Side-chain swaps in a minibinder against a Hymenobacter immunity protein 52 domain-containing protein

The starting design was an 88-residue, three-helix minibinder, modelled with its first helix lying across the strands of the target, an immunity protein 52 domain-containing protein from Hymenobacter. All structures and all changes in binding described here were computed, and none was checked by experiment.

Target sequence: MHTIQFLGAYWYNRPQTLTQCVQQLAAFLVALQQHNAQLYGNWFEKAPSKQAALLKPVQLDYSSVLQVFPKNAGEASLPETSFRVGLWNGARKEQEAIQLSVALGSRETKYFPNNCLIRLRESIAAQAFYAEKANIAELEHLLRRAWQPEWLVLQ

Starting design: MKTLKEKLDEKIIEILRALAVQLGKAQVEYDTAVMDGPEEKERYKKAKKQYDEGKAILVDILENTPEEDKQKKIDKLQALLEALEAQQ

Computed backbone of the complex, before any changes:
């Protein structure tokens, strides 16, 4: 029985403003929550400790999602860079963590500077949910709708 | 039936995509690491250097390499991918 542990959506350069990137990520997080609230209903930023991170759950409105973007990101991304955001689901056991990373708005013209990545690791809840192929297919559709990627990977 | 050029171009893109996946796995671990993740940071830097090397080879093959010379450079890029996969 193969269980998916990693999903990645990749695309070519797509110059976007910070506002556009925040809107895209917020809409995607809402869609993920609607897809499965147990897996994707609670998000937290990178922090010095898990305890510190868990004090600041990320709400899915525009202003709250803007706060997880890099500080001083008030203008278009520099060449060869992207807006990077990392979020995790707050699971106390490391092996149950679900992790999300995006690289958005890059103007780099060479090959796949932008992505949306999900690591499911060994989450028992994720393994149970994605044992049903229809749930995998729905996640693929959500990624395609949200990001219009050039290609997807599921591993 | 695909031409030799089309088969070679597809192989080049497949290799770069595999390198991008390896970099992506390191990216997500680094972007979510507790306490700044120094080990995750070093793994990300290594994966990025390897991806950038592979990208430079691919650009050289696609933009600067006569068709008759592409296979040699594709073999070099494939060896890079195999070395990375052996490290996992």
């Amino acid at each position: 029985m193969h269980t998916i542990q990693f999903l990645g959506a990749y695309w070519y350069n797509r110059p976007q403003t910070l506002t556009q990137c925040v809107q895209q990520l917020a809409a995607f997080l809402v869609a993920l929550q609607q897809h499965n609230a147990q897996l994707y209903g609670n998000w937290f930023e990178k922090a010095p400790s898990k305890q510190a991170a868990l004090l600041k759950p990320v709400q899915l409105d525009y202003s709250s999602v803007l706060q997880v973007f890099p500080k001083n990101a008030g203008e278009a991304s520099l060449p060869e860079t992207s807006f990077r955001v990392g979020l995790w689901n707050g699971a106390r056991k490391e092996q149950e963590a679900i992790q999300l990373s995006v690289a958005l708005g890059s103007r780099e013209t060479k090959y796949f500077p932008n992505n949306c990545l999900i690591r499911l690791r060994e989450s028992i809840a994720a393994q149970a949910f994605y044992a049903e192929k229809a749930n995998i297919a729905e996640l693929e559709h959500l990624l395609r709708r949200a990001w219009q990627p050039e290609w997807l990977v599921l591993q | 039936m695909k031409t030799l050029k089309e088969k070679l171009d597809e192989k080049i893109i497949e290799i770069l995509r595999a390198l991008a996946v390896q970099l992506g796995k390191a990216q997500v671990e680094y972007d979510t690491a507790v306490m700044d993740g120094p080990e995750e940071k070093e793994r990300y830097k290594k994966a990025k250097k390897q991806y950038d090397e592979g990208k430079a080879i691919l650009v050289d093959i696609l933009e600067n390499t006569p068709e008759e010379d592409k296979q040699k450079k594709i073999d070099k890029l494939q060896a890079l991918l195999e070395a990375l996969e052996a490290q996992q």

Along the binder's first helix, R17, A20 and V21 rested against target W151, while K25 met target F6 and Q155. Binder Q27 and D31 hydrogen-bonded to target S101, D31 formed a salt bridge with target R84, and V28 lay over target Q99, L100, S101 and R119. The following loop touched the target around A47, and the second helix covered target Y111. Each round altered the incumbent, meaning the best design up to that point, and was judged against it.

1. The swaps R17Y, Q27N and D31T were together predicted to impair binding severely. The complex could not be modelled reliably, so only the old contacts offer clues. Binder Q27 had hydrogen-bonded to target S101 and N115, which the shorter asparagine might not reach, and threonine lacks the charge with which D31 had engaged target R84. The starting design remained the incumbent.

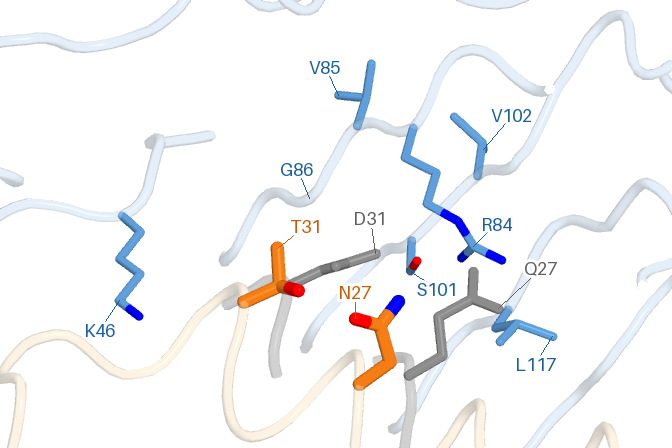
Q27N and D31T near target R84, S101 and L117, with old side chains in gray, new ones in orange and target residues in blue. Each close-up shows one of several predicted models, with close polar atoms joined by dashes; the text goes by what most predictions agree on, which may be fewer bonds.

2. With K25F, V28S and A33W, the design was less likely to bind, by the model. Binder F25 lay against target F6 and R119 but could not keep lysine's hydrogen bond to Q155. The small, polar S28 only grazed the surface that valine had covered, and W33 in the loop found little to hold. Poorer packing plausibly contributed, and the swaps were dropped.

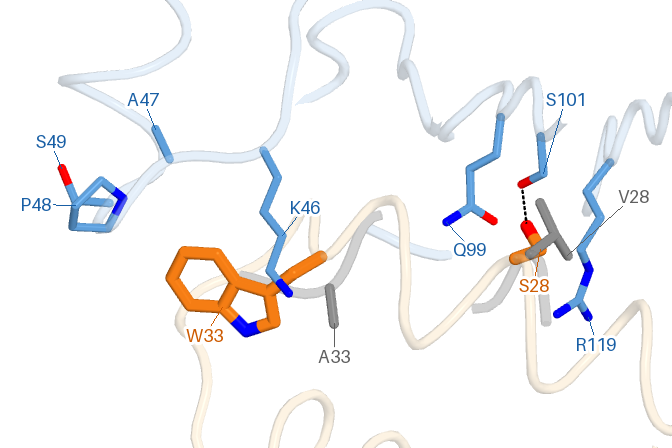
V28S and A33W with target K46, A47, Q99, S101 and R119.

3. V28I, M35I and K55E were predicted to improve binding. With its extra carbon, binder I28 kept valine's contacts and also reached target L117 and I118. In the loop, I35 leaned on target A47 and P48, though without the earlier backbone hydrogen bond. On the second helix, E55 hydrogen-bonded to the backbone of target Y111 and lay against K110, whose salt-bridge partner shifted from binder E63 to D52. Fuller packing and an acid beside a lysine could both have helped. All three swaps entered the incumbent.

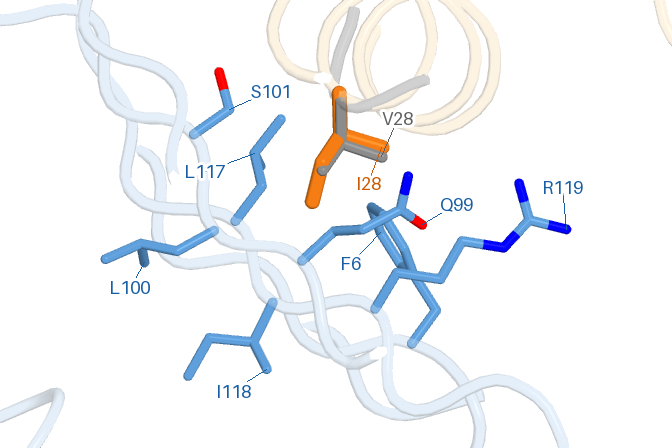
V28I among target Q99, L100, S101, L117, I118 and R119.

4. The combination of R17T, E29R and Y30F was predicted to be harmful and was set aside. Binder T17 still touched target W151 but no longer F112. E29 had formed salt bridges with target R119 and R121, whereas R29 put a positive charge beside R119, a likely source of repulsion. F30 kept the hydrogen bond to target K46, which came from the binder's backbone.

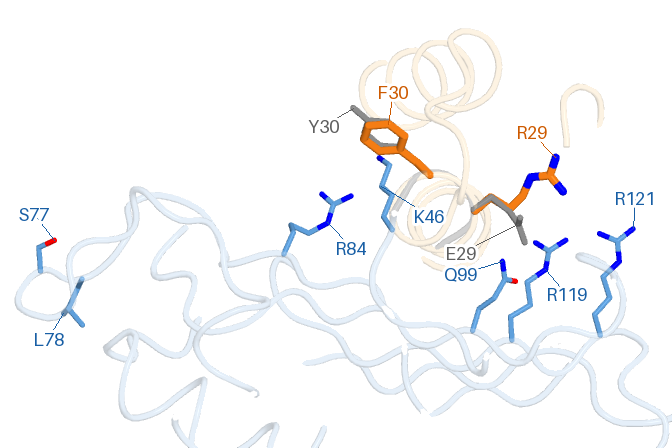
E29R and Y30F with target K46, R84, R119 and R121.

5. T32S with L62F made the design more likely to bind, by the model, and both swaps were carried forward. Binder S32, at the end of the first helix, hydrogen-bonded to the backbone of target L87 and L100, perhaps because losing a methyl group let its hydroxyl approach the strands. Nearby, binder V34 gained a backbone hydrogen bond with target A47 and contact with K50 and W88. F62 merely brushed target Y111, as leucine had.

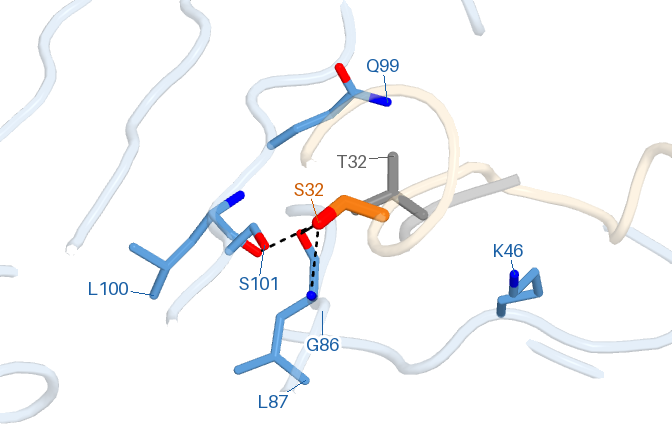
T32S beside target G86, L87, Q99 and L100.

6. A large loss of binding was predicted for R17L, D31L and Y44L, which were discarded. Binder L17 extended its contacts to target Y10 and V153, but L31 gave up the salt bridge to target R84 and the hydrogen bond to S101. On the second helix, L44 lost tyrosine's hydrogen bond to R84 and fell out of contact. Stripping that arginine of these polar partners probably cost more than any new packing repaid.

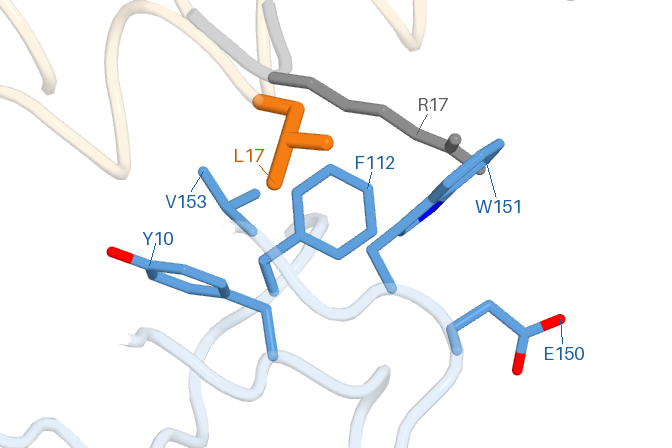
R17L among target Y10, F112, W151 and V153.

7. K25I and I28Y left the design far less likely to bind, by the model, and were not kept. Binder I25 lost the hydrogen bond to target Q155 and hardly reached F6. Y28 contacted target F6, L117 and R119 but left Q99, L100, S101 and I118. The ring may have been too bulky to let the helix settle, since binder A20 and S32, on either side, also lost hydrogen bonds.

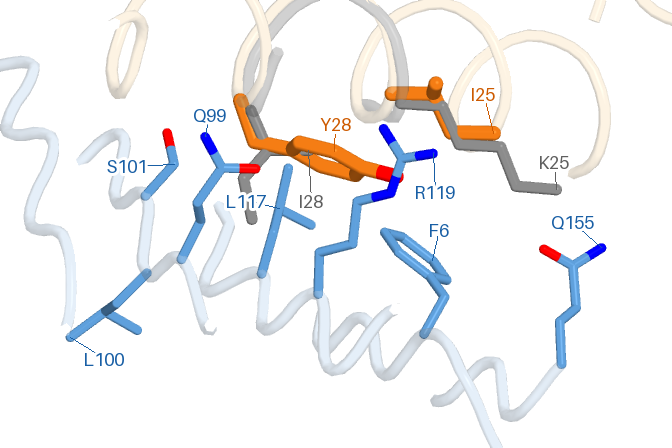
I28Y and K25I with target F6, Q99, L117, R119 and Q155.

8. A33S, D69K and D75E were predicted to be harmless, and the incumbent stood. Binder residue 33 only skimmed target K46, W88 and Q99, whether alanine or serine. Positions 69 and 75 lay on the third helix, clear of the target, which probably explains why even a charge reversal made little difference.

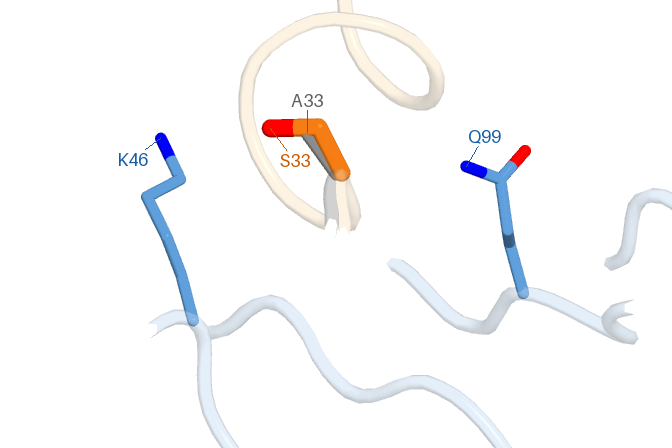
A33S near target K46 and Q99.

9. Q27P and Y30F were predicted to impair binding greatly and were rejected. No trustworthy model of the complex emerged. Proline was the likelier culprit, because it lacks the backbone hydrogen that a helix needs and could not replace binder Q27's hydrogen bonds to target S101 and N115. Y30F, however, was never tried alone.

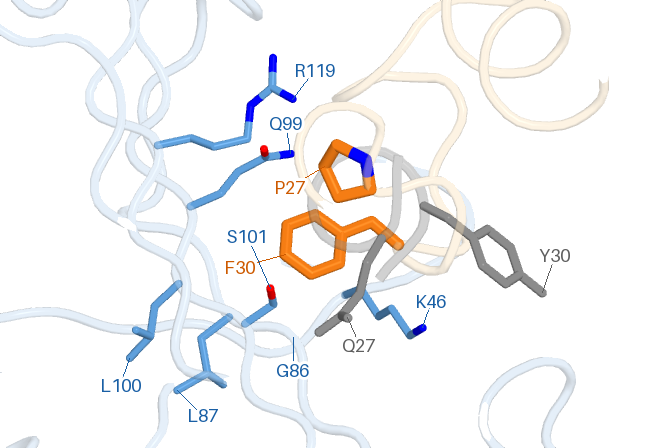
Q27P and Y30F with target K46, G86, Q99 and S101.

10. For S32T with A33S, predicted binding was essentially unchanged, so the incumbent was retained. Binder T32 lost serine's bonds to the target backbone but lay against L87 and hydrogen-bonded to Q99, while binder E29 regained a salt bridge with target R121. S33 stayed peripheral. Either small hydroxyl residue apparently suited position 32, which cautions against crediting serine alone for round 5.

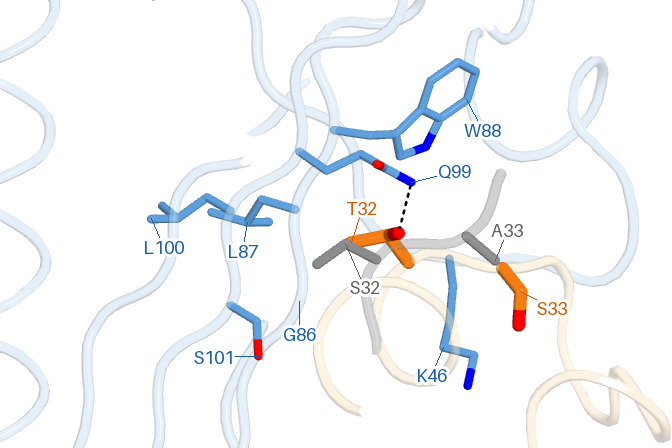
S32T and A33S with target K46, G86, L87, Q99 and L100.

11. The pair E29T and Y44L was predicted to be very harmful and went no further. Binder T29 hydrogen-bonded to target R119, which glutamate had only grazed in the incumbent, but L44 again lost hold of target R84. The binder also shifted, breaking the bond from A20's backbone to target Y10. Y44L was shared with round 6, which points to the tyrosine's importance without proving it.

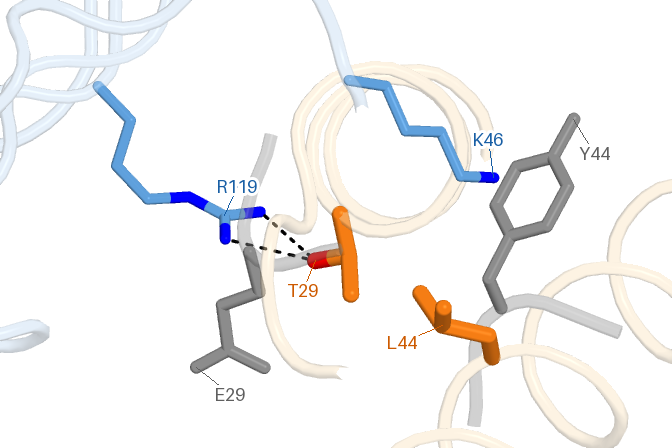
Y44L and E29T with target K46 and R119, the old binder laid onto the new pose.

12. I28L and F62N were predicted to impair binding, leaving the incumbent in place. The contacts did not explain this: binder L28 kept isoleucine's neighbours and added target F6, while N62 gained a hydrogen bond to target Y111. Leucine's different branching or the loss of hydrophobic bulk at position 62 may have mattered.

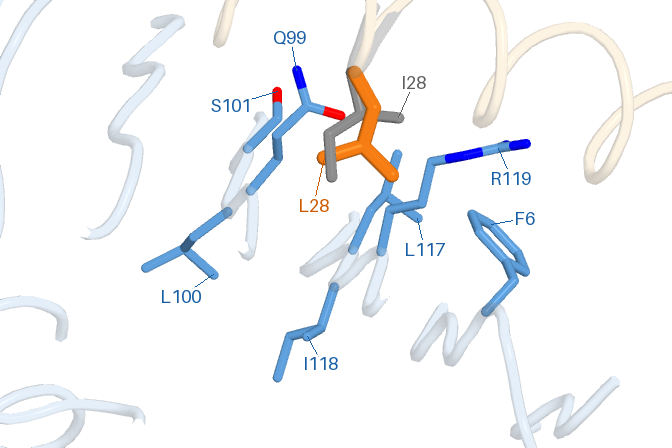
I28L among target F6, Q99, L100, L117, I118 and R119.

13. With A33G and L58A, the design was about as likely to bind as before, by the model, and neither swap was adopted. Binder G33 remained at the edge of the interface. A58 was too short to reach target Y111, but binder F62 now rested on that ring and may have compensated.

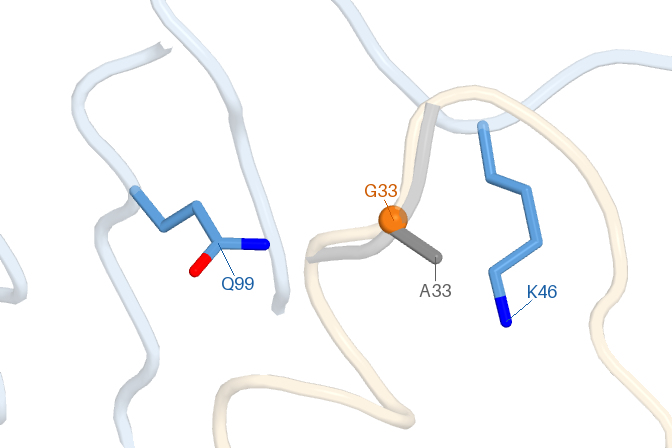
A33G near target K46 and Q99.

14. Y30D and L58K were predicted to be harmful and were dropped. Binder D30 kept the backbone hydrogen bond to target K46 and added a salt bridge with R84. K58, however, left target Y111, as did binder L16, and the salt bridge between binder D52 and target K110 disappeared. Since alanine had been tolerated at position 58, lysine's charge may have disturbed this patch, although a cost from removing Y30 could not be excluded.

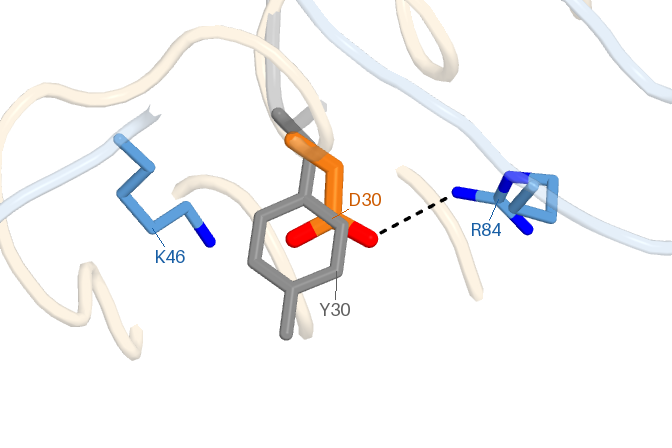
Y30D beside target K46 and R84.

15. The design carrying I28K, Y30E and Y44Q was much less likely to bind, by the model, and did not displace the incumbent. Its position on the target was too uncertain for contacts to be read. Lysine would have brought a positive charge into a largely hydrophobic site beside target R119, and glutamine removed the binder tyrosine that had supported target R84.

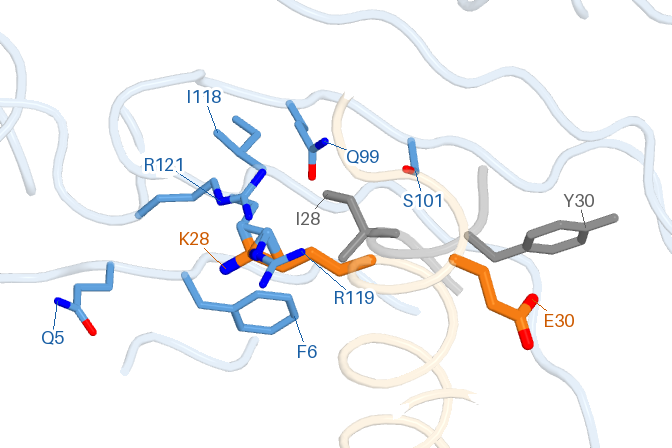
I28K and Y30E with target F6, Q99, S101, I118 and R119.

16. A20N and K25N were predicted to impair binding sharply and were rejected. Binder N20 touched target Y10 and P113, but lost the backbone hydrogen bond to Y10 and the contact with W151. N25 lost the bond to target Q155. As binder V21 also left W151, the larger residue at position 20 may have pushed the helix off this aromatic surface.

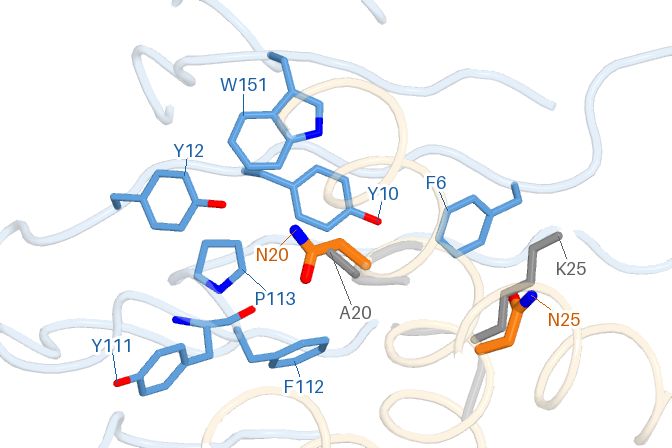
A20N and K25N with target F6, Y10, P113 and W151.

The best design overall came from round 5 and carried V28I, T32S, M35I, K55E and L62F. It was predicted to bind far better than the start, and its interface was modelled with confidence.

Final design: MKTLKEKLDEKIIEILRALAVQLGKAQIEYDSAVIDGPEEKERYKKAKKQYDEGEAILVDIFENTPEEDKQKKIDKLQALLEALEAQQ

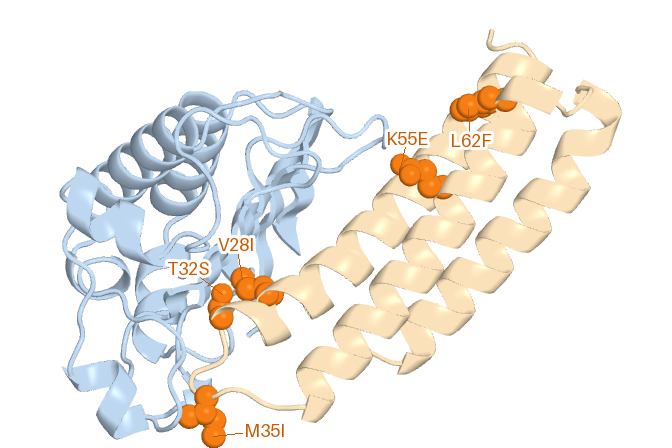
The whole final complex, with the target in pale blue, the binder in pale orange and side chains that differ from the start as orange spheres.

The predictions favored a binder whose first helix fitted closely against the target's strands, although the grouped swaps make each preference an inference. Binder position 28 did best with isoleucine, reaching target L117 and I118. Around it, the favored polar residues were Q27 and D31 for target S101, D31 and Y44 for target R84, K25 for target Q155, and serine or threonine at position 32 beside target Q99. Binder R17, the small A20 and V21 covered the aromatic surface around target Y10 and W151. At the target's K110 and Y111, the predictions favored acidic D52 and E55 on the binder, with hydrophobic side chains nearby. Binder position 33 accepted small residues, and positions 69 and 75 tolerated the swaps tried.

The changes to avoid, by the model, were proline within the first helix, a larger residue at binder position 20, a polar or aromatic one at 28, and positive charge facing target R119. Above all, every design that removed binder Q27, D31 or Y44 was predicted to bind far worse, even when it gained contacts elsewhere.